# Editing an antibody Fv against Protein GVQW3-like

The target was Protein GVQW3-like from Ecdysozoa, possibly one domain of it.

Target sequence: MDKIEHRAVIKYLNLKGLTPKAIHEDMSATLGESAPSYATVKNWVAEFKRGRETIQDEARSGRPSTAPLINSKKKL

Starting Fv, with each chain numbered sequentially (H: marks heavy-chain residues, L: light-chain residues, and no prefix the target's): VH: DVQLQESGPSLVKPSQTLSLTCSVTGDSVSTDLWSWIRKFPGNRLEYMGYVLDPSVRHYNPSLKSRISITRDTSKNQYYLDLNSVTTEDTATYYCANDDLEYWGQGTLVTVSA VL: DIVLTQSPATLSVTPGNSVSLSCRASQSVNSFLHWYQQKSHESPRLLIKAASERASGIPSRFSGSGSGTDFTLSINSVETEDFGMYFCQQSFKNNHTFGGGTKLEIK

Predicted complex (target, then binder):
């Protein structure tokens, strides 16, 4: 599973309300050594909670993110 | 060793804002989740929420419109603000680290006219 | 919210005897279930983390078991210092919840 697929799973489990530790344990149980680290999970959860909508690498794509409204509405 | 200590008023009037400070030593508030928990008369514990970094919060849905948890990394402190309190908010308030292993001593806050 | 139901509400025991305390979750919390002791006028003390792992400095007479929805705290040979309140807590979901507690008292 590549890192973009990891981010999609992290995004989904965060929307379900799982803690970063619960997400990391779930992915580790399924993916074993190919699972993302706890630090990676924490960082992506923080990004998604700040309203990031994309899973692509923005630093290499010119950073188009301007309006994370969908995620903000779901958190209310 | 990680140590946490709550501070703030012990008496708050209804409709006012309850404001508490947690001072942390032995760890940095910038590195993990930092929590507030309260214990009501009758031994019921309620998780109130956490702060993870300057912009990331989780609040108990029952408190969502009234609660704010913030931090100041330069003072190594984090804060609870609970708006529009009633007598039902009378409780002992605790701060705690991410995995709730280290707790403050707790501070009793009474809400009465 | 995930509701944690503890039973019994009160457990009377003679020191030296063994007891088990129950915590049941309304939905699976995997192993993200933790046990705390709280004595009068003290802060909660973490006993067991992640269902079965004793916290640092906790005597071996305390043990935890279970996963999913059914969890047990066991205390072998209860000592007089063990009397007080016991709470379970889940950290599977961000909205962490606590059980209602079990009071362990001298018989």
């Amino acid at each position: 599973m590549d890192k973009i697929e990891h981010r999609a799973v992290i995004k989904y489990l965060n929307l379900k309300g799982l803690t970063p530790k619960a997400i990391h344990e779930d992915m580790s149980a399924t993916l074993g050594e190919s699972a993302p680290s706890y630090a990676t999970v924490k960082n992506w959860v923080a990004e998604f909670k700040r309203g990031r909508e994309t899973i692509q690498d923005e630093a290499r794509s010119g950073r188009p993110s301007t309006a994370p409204l969908i995620n903000s509405k779901k958190k209310l | 060793d990680v140590q946490l200590q709550e501070s703030g008023p012990s008496l708050v009037k209804p409709s006012q804002t309850l404001s508490l400070t947690c001072s942390v030593t032995g760890d940095s508030v910038s590195t993990d989740l930092w929590s507030w928990i309260r214990k009501f008369p009758g031994n019921r514990l309620e998780y109130m929420g956490y702060v993870l970094d300057p912009s990331v919060r989780h609040y108990n849905p029952s408190l969502k419109s009234r609660i704010s948890i913030t931090r100041d990394t330069s003072k190594n402190q984090y804060y609870l603000d609970l708006n529009s309190v009633t007598t039902e908010d009378t409780a002992t308030y605790y701060c705690a680290n991410d995995d709730l292993e280290y707790w403050g001593q707790g501070t009793l806050v009474t809400v009465s006219a | 919210d995930i509701v944690l139901t503890q039973s019994p509400a009160t457990l009377s025991v003679t020191p030296g005897n063994s007891v088990s305390l129950s915590c049941r979750a309304s939905q699976s919390v995997n192993s993200f279930l933790h046990w705390y002791q709280q004595k009068s006028h003290e802060s909660p003390r973490l006993l067991i983390k992640a269902a079965s792992e004793r916290a640092s400095g906790i005597p071996s007479r305390f043990s935890g078991s279970g996963s999913g929805t059914d969890f047990t705290l066991s205390i072998n040979s209860v000592e007089t210092e063990d009397f007080g309140m016991y709470f379970c807590q889940q950290s599977f979901k961000n909205n962490h919840t606590f059980g209602g507690g079990t009071k362990l008292e001298i018989k």

All structures and binding changes here were predicted by a computational model, not measured.

## L:Phe32 to His

Changing L:Phe32 to His lowered computed binding, so the starting design remained the incumbent, the best so far. In CDR-L1, the phenyl ring had rested against the target's helical Lys21, Ala22 and Glu25. The smaller, more polar histidine may have covered that surface less well, though the design had no reliable pose to inspect.

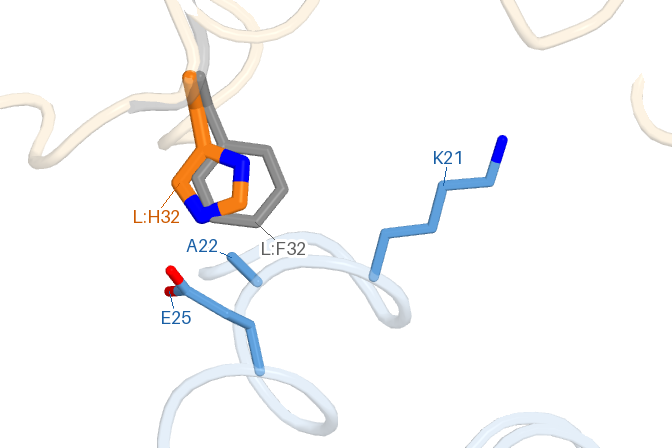
L:Phe32 to His, overlaid on the earlier pose near Lys21, Ala22 and Glu25, with the old side chain gray, the new orange and target residues blue. Here and below, any dashes link polar atoms that lie close in one sampled model; the description keeps to bonds found in a majority of the models.

## L:Phe92 to Val

With L:Phe92 edited to Val, computed binding went down. This CDR-L3 phenylalanine had packed against Leu18 and Ala22 while its backbone hydrogen-bonded to that of Thr19. The variant could not be placed confidently, but valine plausibly lacked the reach for that packing.

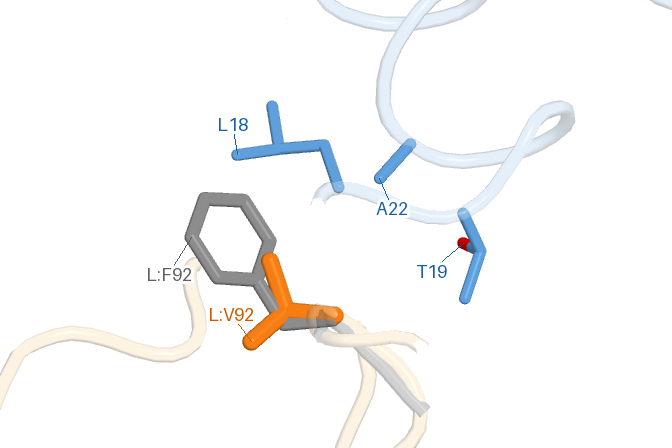
L:Phe92 to Val, overlaid on the earlier pose near Leu18, Thr19 and Ala22.

## L:Asn30 to Tyr

Editing L:Asn30 to Tyr reduced computed binding. The CDR-L1 asparagine had only grazed Glu25, and the new pose was uncertain, so contacts did not explain the loss.

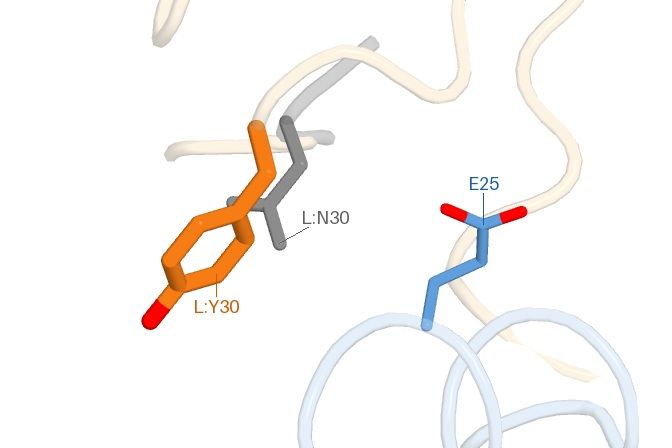
L:Asn30 to Tyr, beside Glu25.

## L:Asn30 to Asp

Computed binding fell when L:Asn30 became Asp, and no dependable pose emerged. Aspartate keeps asparagine's size but adds a negative charge, which Glu25 may have repelled. That could not account for tyrosine's loss, so charge was at most part of the story here.

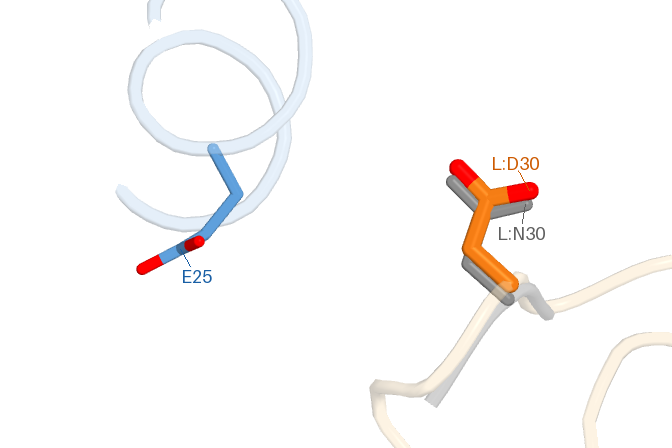
L:Asn30 to Asp, beside Glu25.

## L:Phe92 to Ile

The edit of L:Phe92 to Ile sent computed binding down and left the pose unresolved. Like valine, isoleucine is hydrophobic but branches close to the backbone. Together they suggested that Leu18 and Ala22 favored a broad ring over just any oily side chain.

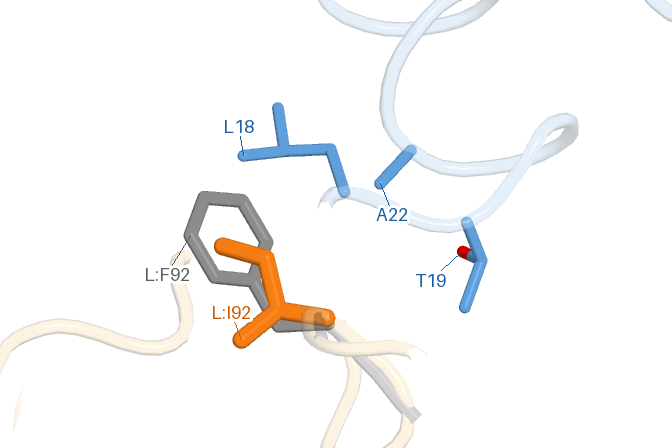
L:Phe92 to Ile, overlaid on the earlier pose near Leu18, Thr19 and Ala22.

## H:Leu33 to Trp

Changing H:Leu33 to Trp raised computed binding sharply, making this design the incumbent. The CDR-H1 leucine had made no consistent target contact, whereas tryptophan reached Pro20. Aromatic faces pack well against proline rings, so the indole probably filled unused space. Elsewhere, L:Asn94 gained a hydrogen bond to the Leu18 backbone.

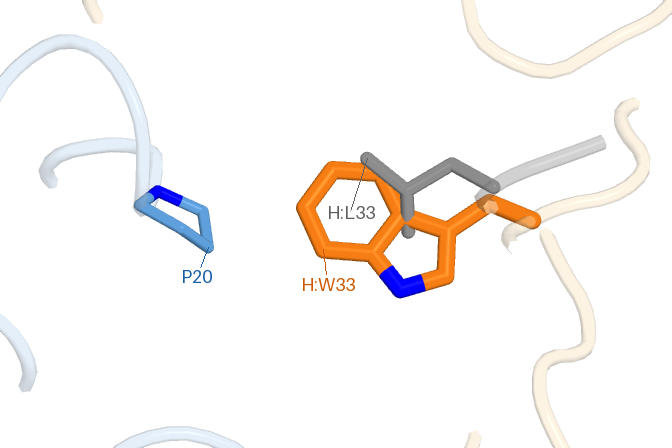
H:Leu33 to Trp, beside Pro20.

## H:Asp53 to Gly, L:Phe32 to Gly, L:Ser91 to His and L:Phe92 to Ser

These edits together drove computed binding far down, with no trustworthy pose. They removed the acid that paired with Arg50 and the rings covering Leu18, Lys21, Ala22 and Glu25. They also enlarged L:Ser91, whose backbone had hydrogen-bonded to Thr19. No single edit could be blamed.

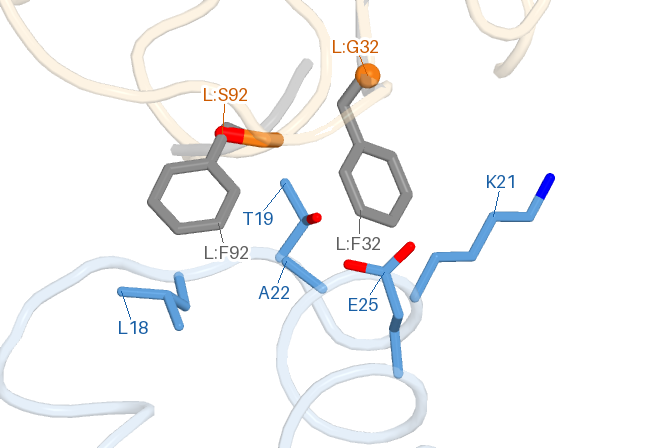
L:Phe92 to Ser and L:Phe32 to Gly, overlaid on the earlier pose near Leu18, Thr19, Lys21, Ala22 and Glu25.

## L:Phe92 to Tyr

Computed binding held about level when L:Phe92 became Tyr, and the incumbent stayed. Tyrosine preserved the packing against Leu18 and Ala22 and the backbone hydrogen bonding with Thr19. The ring apparently did the work, with the hydroxyl merely tolerated.

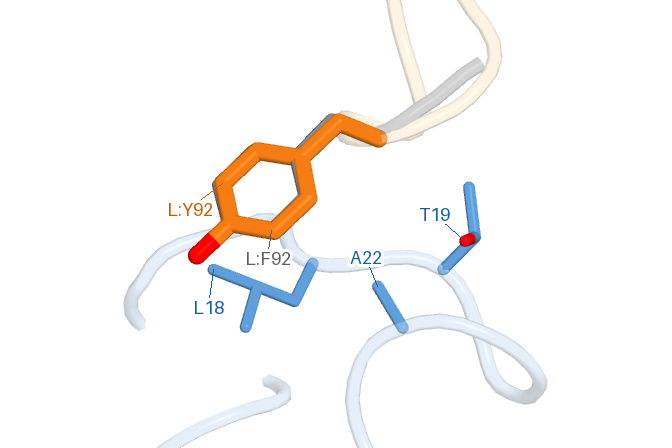
L:Phe92 to Tyr, beside Leu18, Thr19 and Ala22.

## L:Phe92 to Lys

Replacing L:Phe92 with Lys brought computed binding down. The backbone-to-backbone bond with Thr19 survived, but the packing against Leu18 and Ala22 disappeared, again pointing to the ring's value. L:Asn94 also lost its bond to Leu18, and a new salt bridge from H:Asp98 to Lys42 evidently did not compensate.

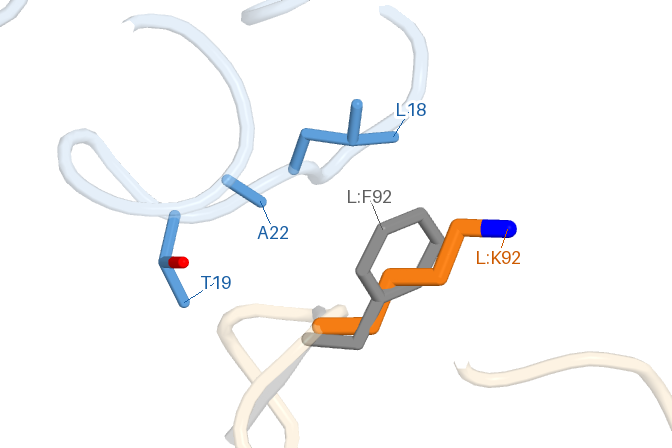
L:Phe92 to Lys, beside Leu18, Thr19 and Ala22.

## H:Trp33 to Thr, L:Asn30 to Glu, L:Phe92 to Gly and L:Asn94 to Asp

Computed binding went down steeply with this combination, and the model found no convincing pose. The rings against Pro20, Leu18 and Ala22 were gone. Acids replaced L:Asn30, which in the incumbent hydrogen-bonded to Glu25, and L:Asn94, which bonded to the Gly17 and Leu18 backbone. Lost packing probably contributed, but the effects could not be separated.

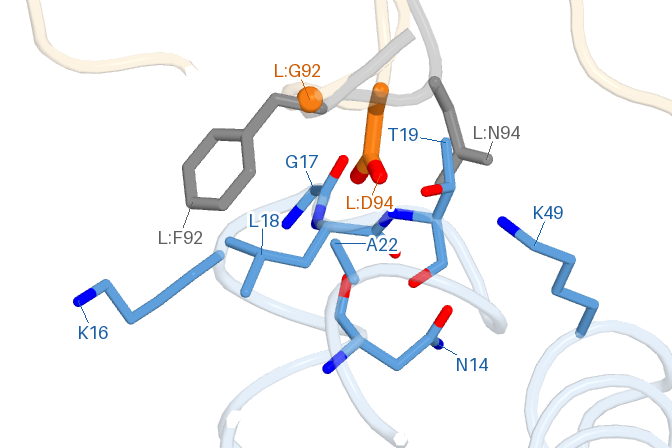
L:Asn94 to Asp and L:Phe92 to Gly, overlaid on the earlier pose near Asn14, Lys16, Gly17, Leu18, Thr19, Ala22 and Lys49.

## H:Asp99 to Gln

Editing H:Asp99 to Gln lowered computed binding. The CDR-H3 aspartate had formed a salt bridge with Lys21, while neutral glutamine only leaned against it, suggesting that the charge mattered. L:Asn94 lost its bond to Leu18 as well. New contacts from H:Ser55 to Arg50 and H:Asp98 to Lys42 did not offset the losses.

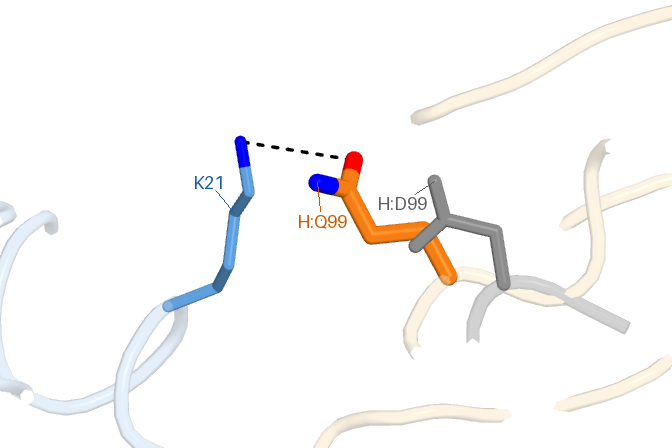
H:Asp99 to Gln, beside Lys21.

## L:Asn94 to Glu

With L:Asn94 changed to Glu, computed binding went up and the design became the incumbent. This CDR-L3 position kept its backbone bond to Gly17. It traded side-chain hydrogen bonds to Gly17 and Leu18, and packing against Thr19, for a salt bridge with Lys49. Glutamate's length and charge likely suited that lysine.

H:Val56 also settled against Ala46, H:Ser55 against Arg50, and H:Asp98 paired with Lys42. The latter contacts of H:Ser55 and H:Asp98 had also appeared with H:Gln99, so they alone did not ensure a gain.

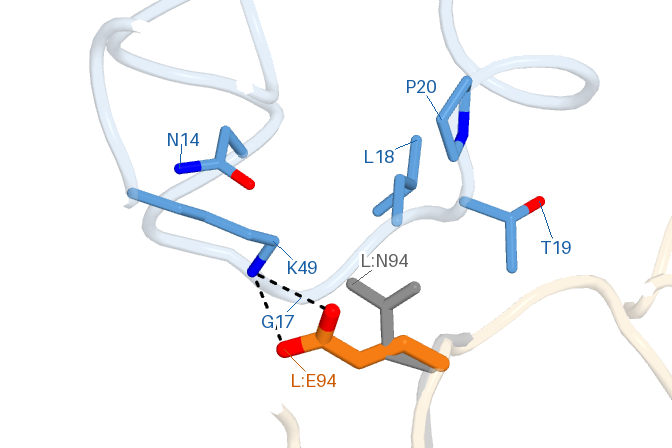
L:Asn94 to Glu, beside Asn14, Gly17, Leu18, Thr19, Pro20 and Lys49.

## L:Phe32 to Leu

Swapping L:Phe32 for Leu left computed binding essentially unchanged, and phenylalanine was retained. Leucine still covered Lys21 and Ala22 but no longer Glu25, whose hydrogen bond passed from L:Asn30 to L:Ser31. Given the histidine result, albeit in an earlier background, nonpolar bulk seemed more important here than aromaticity.

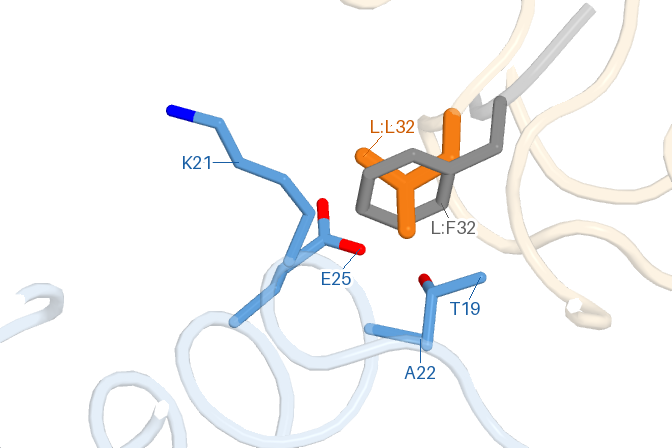
L:Phe32 to Leu, beside Thr19, Lys21, Ala22 and Glu25.

## H:Asp98 to Glu, L:Asn30 to Ser, L:Phe92 to Tyr and L:Lys93 to Leu

This set raised computed binding, and all its edits passed into the new incumbent. H:Glu98 maintained the salt bridge with Lys42. L:Ser30 kept the hydrogen bond to Glu25, now joined by L:Ser31, and L:Tyr92 preserved the ring's contacts. L:Leu93 packed against Leu18, whereas lysine had touched both Gly17 and Leu18.

A nonpolar partner for Leu18 and extra hydrogen bonding to Glu25 were plausible contributors, but no edit could take the credit. Tyrosine alone had earlier made little difference.

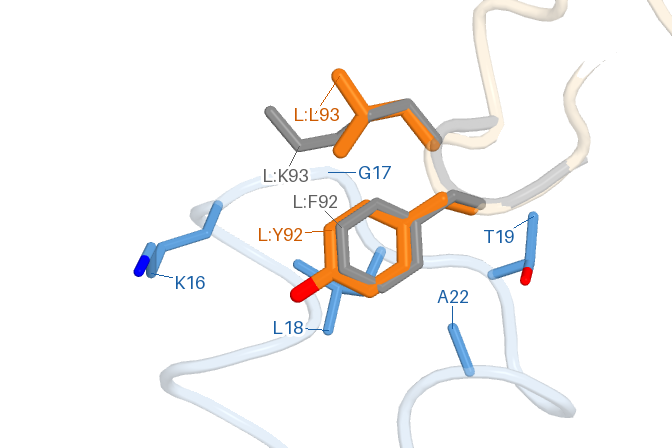
L:Phe92 to Tyr and L:Lys93 to Leu, beside Lys16, Gly17, Leu18, Thr19 and Ala22.

## H:Ser55 to Arg

Computed binding barely moved when H:Ser55 became Arg, so serine stayed. Both residues packed against Arg50 from CDR-H2, but arginine also brought a like charge close to it. Any benefit from the longer side chain may have been cancelled by repulsion.

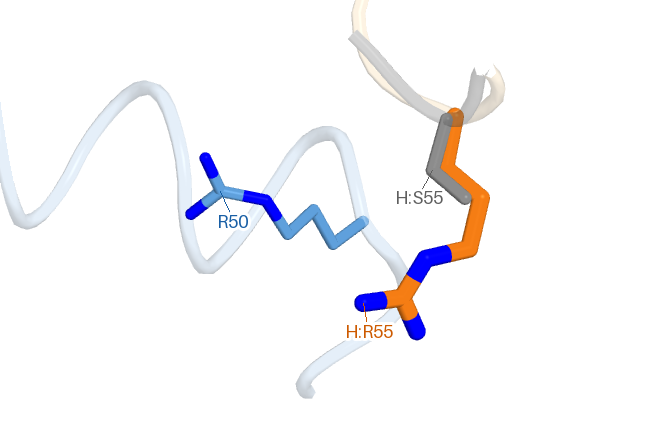
H:Ser55 to Arg, beside Arg50.

## The resulting design

The best design carried H:Trp33, H:Glu98, L:Ser30, L:Tyr92, L:Leu93 and L:Glu94. Its computed binding was far above the starting design's, with a confidently predicted interface.

Final sequence: VH: DVQLQESGPSLVKPSQTLSLTCSVTGDSVSTDWWSWIRKFPGNRLEYMGYVLDPSVRHYNPSLKSRISITRDTSKNQYYLDLNSVTTEDTATYYCANEDLEYWGQGTLVTVSA VL: DIVLTQSPATLSVTPGNSVSLSCRASQSVSSFLHWYQQKSHESPRLLIKAASERASGIPSRFSGSGSGTDFTLSINSVETEDFGMYFCQQSYLENHTFGGGTKLEIK

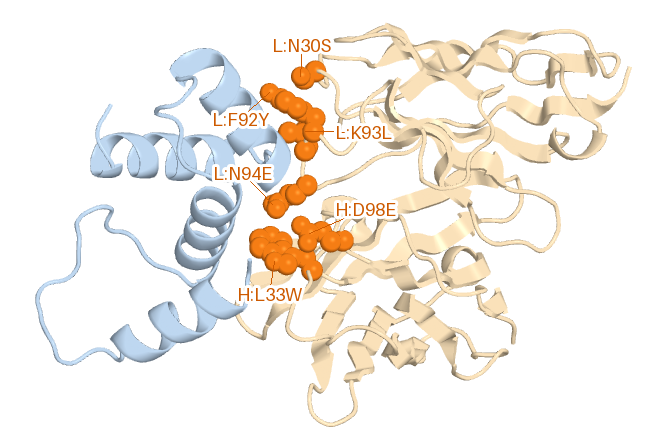
The final complex, with the target pale blue, the binder pale orange and side chains that differ from the start as orange spheres.

## What this target wants from a binder

The predictions favored nonpolar packing supported by matched charges. Tryptophan at H:33 gave the largest single-edit gain and ultimately lay against Pro20, Lys42 and Val45. L:92 favored Phe or Tyr over Leu18 and Ala22, while L:32 accepted Phe or Leu over Lys21 and Ala22. L:Leu93 and H:Val56 added packing, and the CDR-L3 backbone hydrogen-bonded to Gly17 and Thr19.

Acids met the target's basic residues: H:Asp99 with Lys21, L:Glu94 with Lys49, H:Glu98 with Lys42 and H:Asp53 with Arg50. Single edits supported only the first two. Small hydrogen-bond donors at L:30 and L:31 suited Glu25.

The predictions argued against Val, Ile or Lys at L:92, His at L:32, Tyr or Asp at L:30, neutralizing H:Asp99, and removing several packing rings at once.